# Nanobody replacements against a mycobacterial head decoration protein

The most distinctive residue of this site is a histidine on a target loop, with a ring that can both form hydrogen bonds and stack against other side chains. Nearby lies a largely hydrophobic stretch running to the C-terminus. The target is the head decoration protein of Mycolicibacterium peregrinum, and the binder is a 124-residue nanobody. All structures and outcomes here are computed from models of the complex, not measured.

Target sequence: MSTDISVRSSSYQVEDRSWLVGTHGVDITPGITLDISKFTVVNGYIKSGQPLGKITATGLYGPYDNALSNGQEVCAGLLFSSVRAVDANGTALVKVGGARFIHGLVNTAKLPAAVDATGKADLPLIVWL

Starting nanobody: DVQLVESGGGLVQPGGSLRLSCAYSGSTSDIVFMDWYRQAPGKERELVAGIKVGYEKYADSTNYADSVKGRFTISRDSAKNTVYLQMNSLKPEDTAVYYCNAVVYRDGEVYDYWGQGTQVTVSS

Predicted structure:
């Protein structure tokens, strides 16, 4: 197990946006607020490309999940940039600002989580490659 | 490569209507998006309306900026290779140069093509 602080700092700063094909749509990324309690946080952040759904009751965003019925079953975009989801002690944050990608071209094999056919249909201005 | 020619701009009074046309030609079979953007002086270019071009048995999909929803309609006539923007209930805030954009995906690469723009001025 690595205990190297510099390794942890590096992993927090590395943006992996390989799911994004080209730059079309990057200037059309509406701001959102994530409900961190709805995510499984890995290495202290939520990866860009994470499919999102809007929770109707709160207006906050959690992961897209077609099995739910609280609004998260409708895919509302892909998280545009990775966000830090924990504080300095590793404790999960509550709400974190972000942006959702809704228009452009996406390499589906590079996404951190799969989007099913229903979720793809929810995003009419994305070309799924 | 794709060539785009916008037309239909002009001077119109508030509350009036205009229909913009964007004729596209060239290597058009790989177009994935046809969009209208606008840019007012001193402002950033903004998306007004967009079409994801349908393929196989899928129909085109459209979307609109909130500021124009219900007033503007984007449509495509594939037989004429033309995209239209019907602009109704025009406001002085709609004054801008309007640009047609085509996005092509070919051989793993994304290409953006832009027209030279057409001026729309809404003024009494």
């Amino acid at each position: 197990m690595s205990t190297d602080i510099s390794v942890r700092s590096s992993s927090y700063q590395v943006e992996d946006r390989s799911w994004l094909v080209g730059t079309h749509g990057v200037d059309i990324t509406p701001g959102i607020t994530l409900d961190i309690s709805k995510f499984t946080v890995v290495n202290g952040y939520i990866k860009s490309g994470q499919p999102l759904g809007k929770i109707t009751a709160t207006g906050l965003y959690g992961p897209y999940d077609n099995a739910l019925s609280n609004g998260q079953e409708v895919c509302a975009g892909l998280l545009f940039s990775s966000v830090r989801a924990v504080d300095a002690n590793g404790t999960a944050l509550v709400k974190v600002g972000g942006a959702r990608f809704i228009h452009g071209l996406v390499n589906t094999a590079k996404l951190p989580a799969a989007v099913d056919a229903t979720g793809k249909a929810d995003l009419p201005l994305i070309v799924w490659l | 490569d794709v060539q785009l020619v916008e037309s239909g701009g002009g001077l119109v009074q508030p509350g009036g209507s205009l229909r913009l046309s964007c004729a596209y030609s060239g290597s058009t079979s790989d177009i994935v998006f046809m969009d209208w953007y606008r840019q007012a002086p001193g402002k950033e270019r903004e998306l007004v309306a967009g079409i994801k071009v349908g393929y196989e048995k899928y129909a085109d999909s459209t979307n609109y900026a909130d500021s124009v929803k219900g007033r503007f309609t984007i449509s495509r006539d594939s037989a004429k290779n033309t995209v239209y923007l019907q602009m109704n209930s025009l406001k002085p805030e709609d004054t801008a140069v309007y640009y047609c954009n085509a996005v092509v995906y070919r051989d793993g690469e994304v290409y953006d093509y832009w027209g030279q723009g057409t001026q729309v001025t809404v003024s009494s």

Numbering is sequential along each chain, not by an antibody scheme. At the start, the binder's Asp35, Val103 and Asp112 meet that histidine, target His24, while its Phe33 reaches from there to target Leu105 and Val127. Each mutant is compared with the reference, meaning the best design so far.

## K52V and V110I

Together, K52V and V110I are predicted to hurt binding. In the reference, Lys52 of CDR2 lies against target Pro124, Leu125 and Val127 and hydrogen-bonds to the Ile126 backbone. Val110 of CDR3 rests on target Val21, Gly22 and Leu105. One side chain shortens and the other grows, but the mutant has no reliable modelled pose to show which matters. Both are dropped.

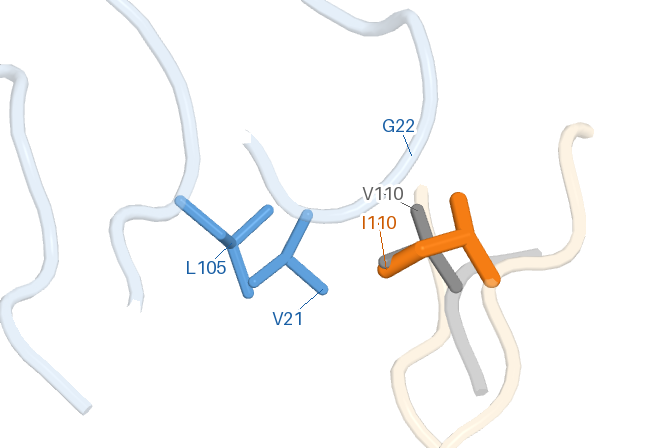
V110I beside target Val21, Gly22 and Leu105, with the old side chain gray, the new one orange and target residues blue. Dashes in these pictures mark polar contacts in a single prediction; the text goes by what most predictions agree on, which may be fewer bonds.

## K52I

Applied to the reference, K52I strongly favors binding in the prediction. Isoleucine gives up lysine's hydrogen bond and its contact with target Pro124, but stays against Leu125 and Val127. Elsewhere, the binder's Tyr55 gains contact with target Val127, Tyr37 with Ile28, and Asp35 fits closer against His103. Removing a charge from this greasy patch probably lets the whole interface settle. This mutant becomes the reference.

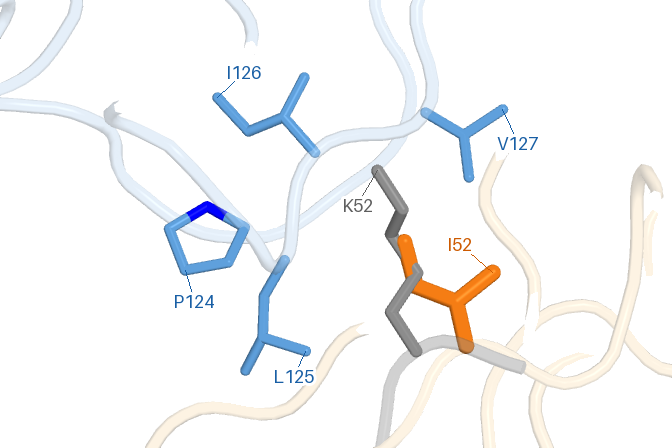
K52I with target Pro124, Leu125, Ile126 and Val127.

## G50F and Y58D

With G50F and Y58D, both in CDR2, the nanobody is predicted to be a much looser binder than the reference. Gly50 only grazes target Leu125, while Tyr58 lies along Val127 and Trp128 and hydrogen-bonds to the Trp128 backbone. The mutant finds no convincing placement. Phenylalanine may not fit, or aspartate may be a poor substitute for a ring on a hydrophobic strand. Neither is kept.

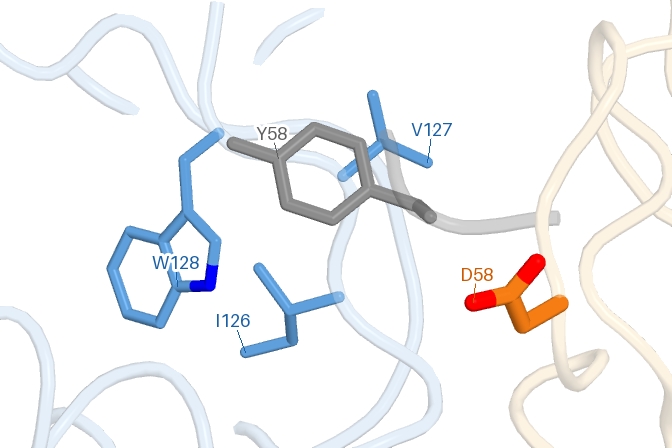
Y58D laid onto the reference pose, near target Ile126, Val127 and Trp128.

## Y55W and Y105V

The computed verdict on Y55W with Y105V is strongly detrimental. The binder's two tyrosines converge on the target's last residue, Leu129: Tyr55 of CDR2 also touches Val127, and Tyr105 of CDR3 covers Val21 and Leu105. Tryptophan adds bulk and valine loses reach, so either could disturb this packing. With no dependable pose to separate them, both tyrosines stay.

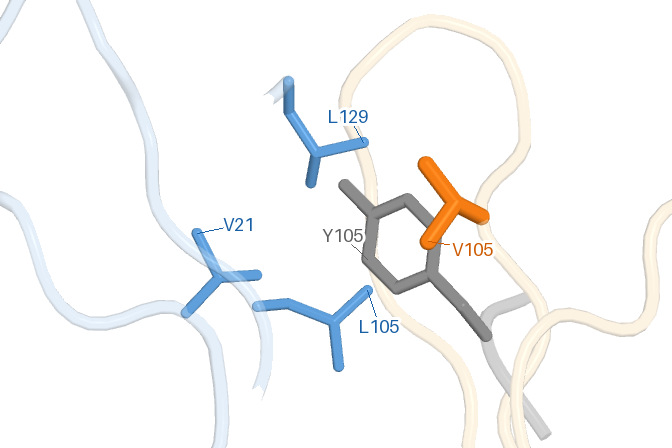
Y105V with target Val21, Leu105 and Leu129.

## G50D and Y58W

Predicted binding by the G50D and Y58W mutant trails the reference by a wide margin, and its pose is unresolved. Aspartate brings a charge to where glycine sits beside target Leu125. Tryptophan keeps position 58 aromatic, but lacks tyrosine's hydroxyl and may fit differently along target Val127 and Trp128. Either could be responsible, and both are discarded.

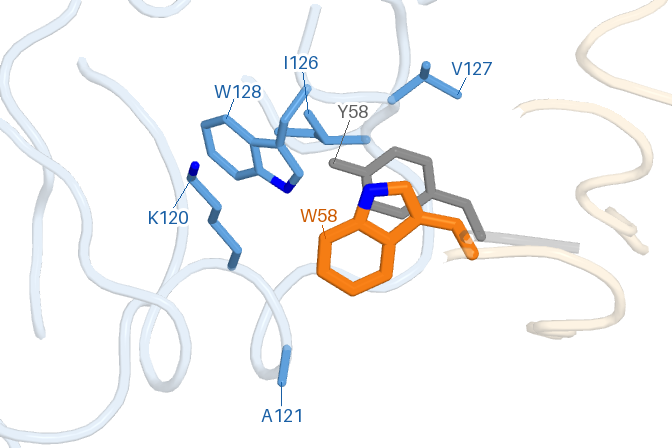
Y58W with target Lys120, Ala121, Ile126, Val127 and Trp128.

## V103T and Y105K

The CDR3 pair V103T and Y105K is predicted to hurt binding badly. Threonine is about the size of the valine that touches target His24, whereas lysine replaces a ring with a flexible, charged chain among target Val21, Leu105 and Leu129. The lysine looks the harsher replacement, though no trustworthy pose emerges to check this. The reference stands.

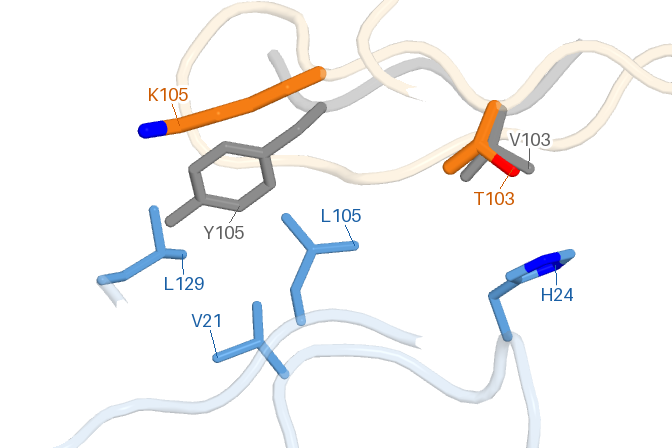
Y105K and V103T laid onto the reference pose, with target Val21, His24, Leu105 and Leu129.

## D30S

Applied to the reference, D30S is predicted to be binding-neutral. Neither aspartate nor serine at this CDR1 position makes lasting contact with the target, which probably explains why losing the charge matters so little. Asp30 is retained.

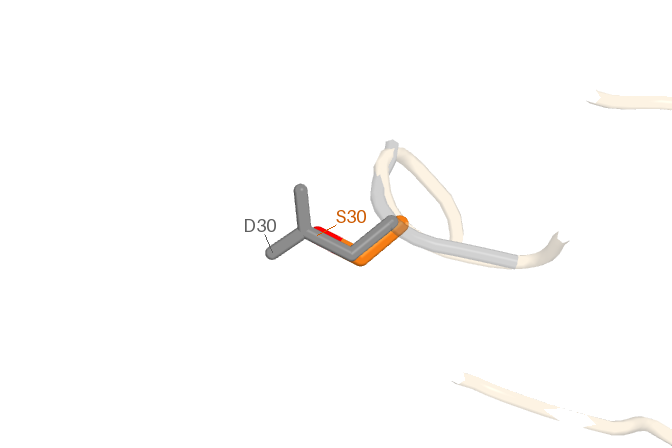
D30S, with no target residue close enough to be drawn.

## V32L and D112Y

Combining V32L and D112Y gives a much looser predicted binder than the reference. Val32 of CDR1 touches target Val127, and Asp112 of CDR3 hydrogen-bonds to target His24. Both replacements add bulk, and the second also removes a carboxylate from beside the histidine. The model cannot place this mutant with confidence, and neither replacement goes forward.

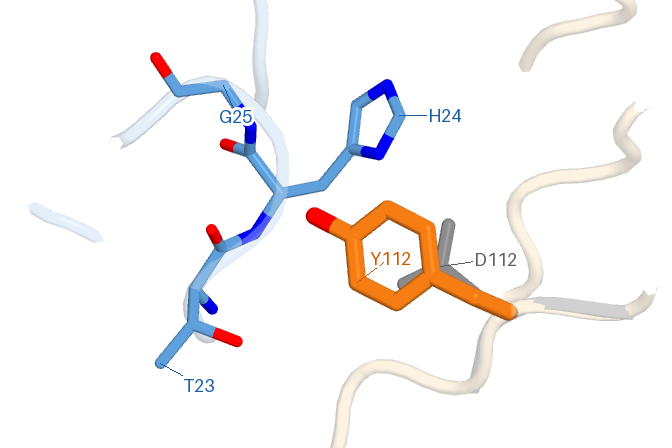
D112Y laid onto the reference pose, near target Thr23, His24 and Gly25.

## K57E and V103T

For K57E with V103T, the computed verdict is beneficial. Thr103 keeps valine's contact with target His24 and adds a hydrogen bond to it, although the binder's Val32 slips off target Val127. Position 57 in CDR2 has no stable target contact as lysine or glutamate. The new hydrogen bond is the visible explanation, but the charge reversal could also contribute. Since Thr103 is accommodated here, Y105K looks the likelier cause of the earlier loss. Both replacements join Ile52 in the new reference.

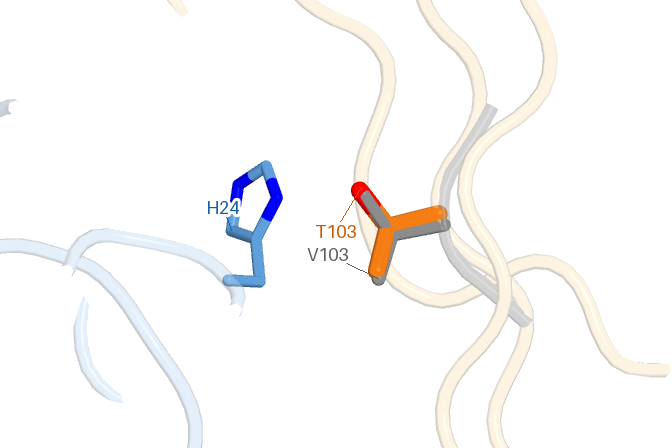
V103T beside target His24.

## I52K

Predicted binding by the I52K revertant falls far behind the reference. Lysine regains its hydrogen bond to the target's Ile126 backbone and still touches Val127, but loses Leu125. The binder's Tyr55 leaves target Val127 and Leu129, and Tyr58 leaves Val127. New contacts from the binder's Phe33 and Val110 apparently cannot compensate. This supports the idea that isoleucine helps seat the neighbouring tyrosines, so Ile52 stays.

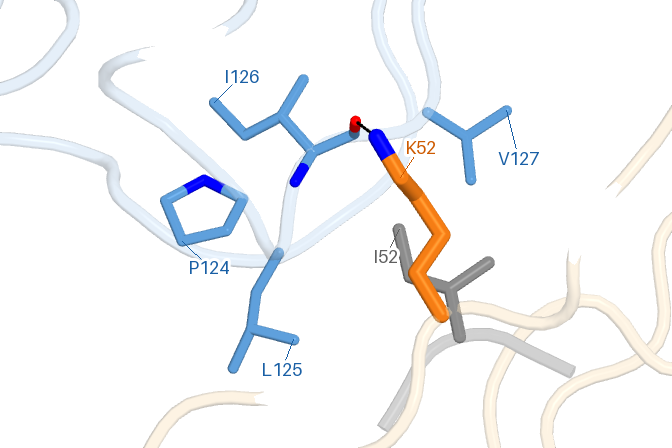
I52K with target Pro124, Leu125, Ile126 and Val127.

## F33E

The F33E replacement is predicted to hurt binding severely. Phe33 of CDR1 sits centrally, against target His24, His103, Gly104, Leu105 and Val127, and with glutamate no credible pose remains. A carboxylate might seem a good partner for histidines, but here it would probably be buried beside leucine and valine without filling the ring's space. Phe33 is kept.

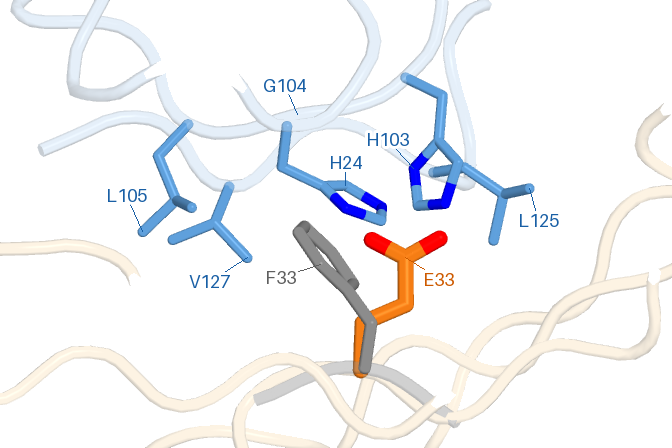
F33E laid onto the reference pose, among target His24, His103, Gly104, Leu105, Leu125 and Val127.

## I52L and Y105F

Applied to the reference, I52L with Y105F strongly disfavors predicted binding, conservative as both look. Leucine moves the branch point of the side chain facing target Leu125 and Val127. Phenylalanine removes the hydroxyl from the ring covering target Val21, Leu105 and Leu129. The mutant's pose is uncertain, and the reference contacts do not explain so large a loss. Neither is adopted.

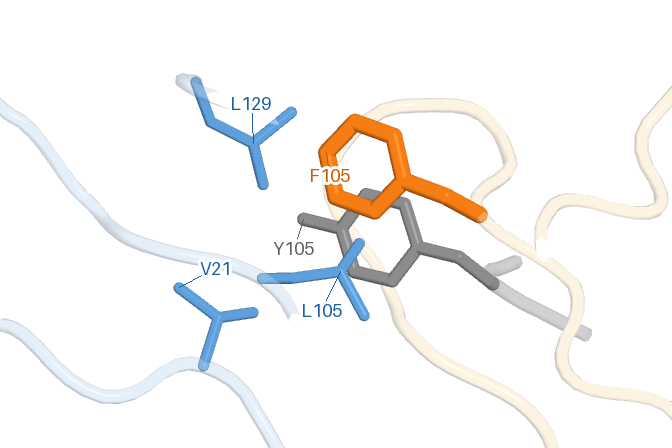
Y105F with target Val21, Leu105 and Leu129.

## V110L

With V110L alone, the nanobody is expected to bind far more loosely than the reference. Valine in this CDR3 position lies against target Val21 and Gly22. Leucine keeps Gly22 but trades Val21 for His24. The longer side chain may crowd the histidine while abandoning a hydrophobic partner, although this modest shift only partly accounts for the drop. Val110 remains.

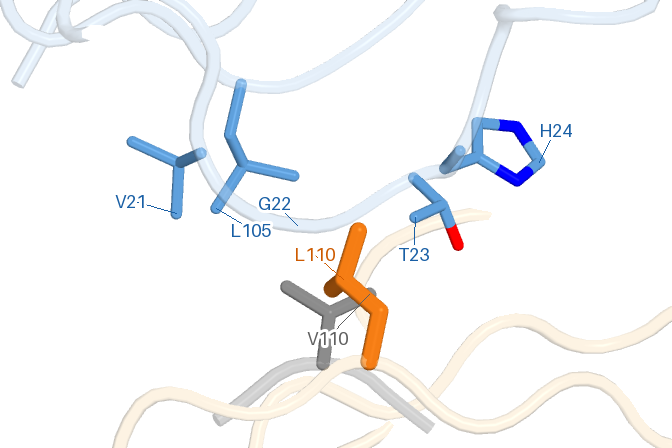
V110L with target Val21, Gly22, Thr23, His24 and Leu105.

## D112Y

On its own, D112Y receives a strongly detrimental computed verdict. Aspartate touches and hydrogen-bonds to target His24. Tyrosine looks well connected, contacting Thr23 and His24 and hydrogen-bonding to both backbones and to Thr23 itself. However, the binder's Asp35 loses its hydrogen bond and contact with target His103, and Tyr37 loses Ile28. The large ring seems to gain its contacts by displacing the rest of the binder, which could also explain the loss alongside V32L. Asp112 stays.

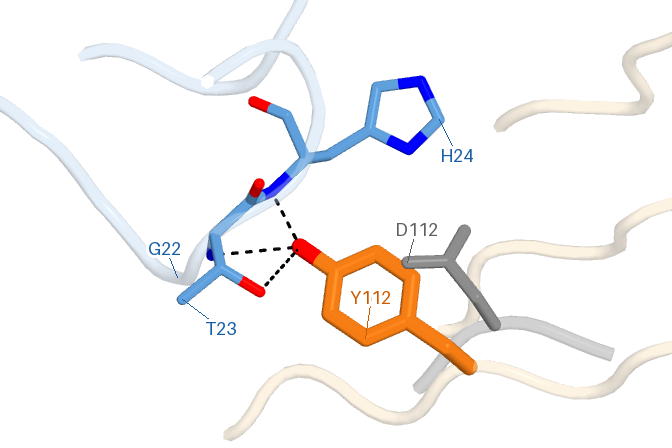
D112Y with target Gly22, Thr23 and His24.

## Y58I

Predicted binding by the Y58I mutant lags far behind the reference. Tyrosine lies along target Val127 and Trp128 and hydrogen-bonds to the Trp128 backbone, whereas isoleucine holds no persistent target contact. The binder's Val110 picks up target Leu105, apparently to little benefit. Hydrophobicity alone seems insufficient here without tyrosine's shape and hydrogen bonding, and Tyr58 is retained.

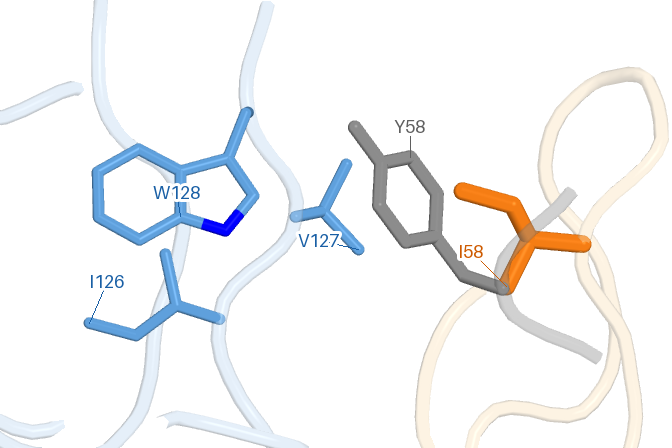
Y58I near target Ile126, Val127 and Trp128.

## N101K

The N101K replacement is predicted to hurt binding. Asparagine and lysine at this CDR3 position both merely brush target His24, but with lysine the binder's Asp35 and Asp112 lose their hydrogen bonds to that histidine. The positive charge plausibly draws the carboxylates away. Asn101 stays.

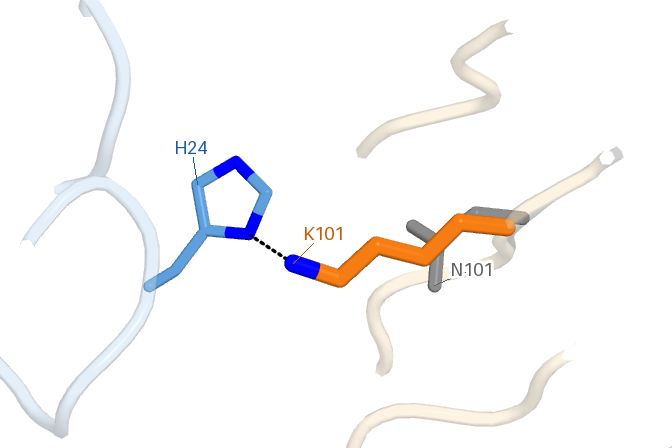
N101K near target His24.

## G50K

Applied to the reference, G50K strongly disfavors binding in the model, leaving no well-defined pose. Glycine only skims target Leu125, so there is little contact to lose, and the trouble probably lies in adding a side chain. Crowding would also fit the phenylalanine and aspartate mutants, although those changed Tyr58 too. Gly50 is kept.

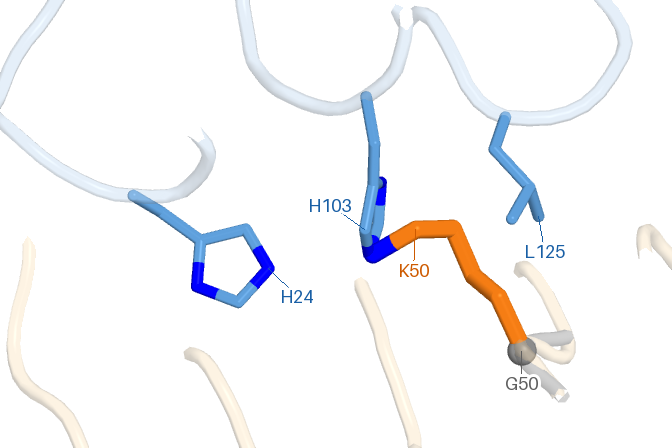
G50K laid onto the reference pose, with target His24, His103 and Leu125.

## The resulting design

The best design carries K52I, K57E and V103T. It is predicted to bind far better than the starting nanobody, with a confidently modelled interface.

Final sequence: DVQLVESGGGLVQPGGSLRLSCAYSGSTSDIVFMDWYRQAPGKERELVAGIIVGYEEYADSTNYADSVKGRFTISRDSAKNTVYLQMNSLKPEDTAVYYCNATVYRDGEVYDYWGQGTQVTVSS

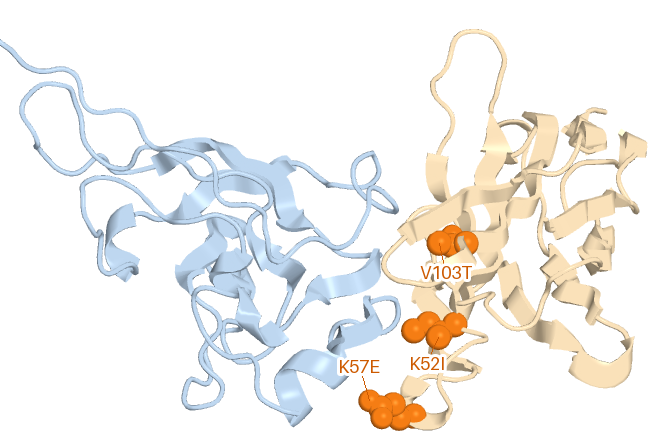
The whole final complex, with the target pale blue, the binder pale orange and the side chains that differ from the start as orange spheres.

## What this target wants

Along the target's C-terminal stretch, the predictions favor uncharged, closely fitting side chains. The binder's Ile52 covers Leu125 and Val127, Tyr58 engages Val127 and Trp128, and Tyr55 and Tyr105 flank Leu129, although those last two were only changed in pairs. The aromatic Phe33 links this region to the histidines, while framework Tyr37 and Leu47 cover target Ile28, and Ser61 and Asn63 meet target Pro124.

Around target His24, the predictions favor small hydrogen-bonding partners: Asp35, which also reaches target His103, Asp112, and Thr103, whose benefit appears only together with Glu57. Beside them, position 110 does better with compact valine than with leucine.

The models argue against lysine at 50, 52 or 101, glutamate at 33, isoleucine at 58 and tyrosine at 112. Above all, they disfavor replacements that gain a local contact while unseating the binder's contacts elsewhere.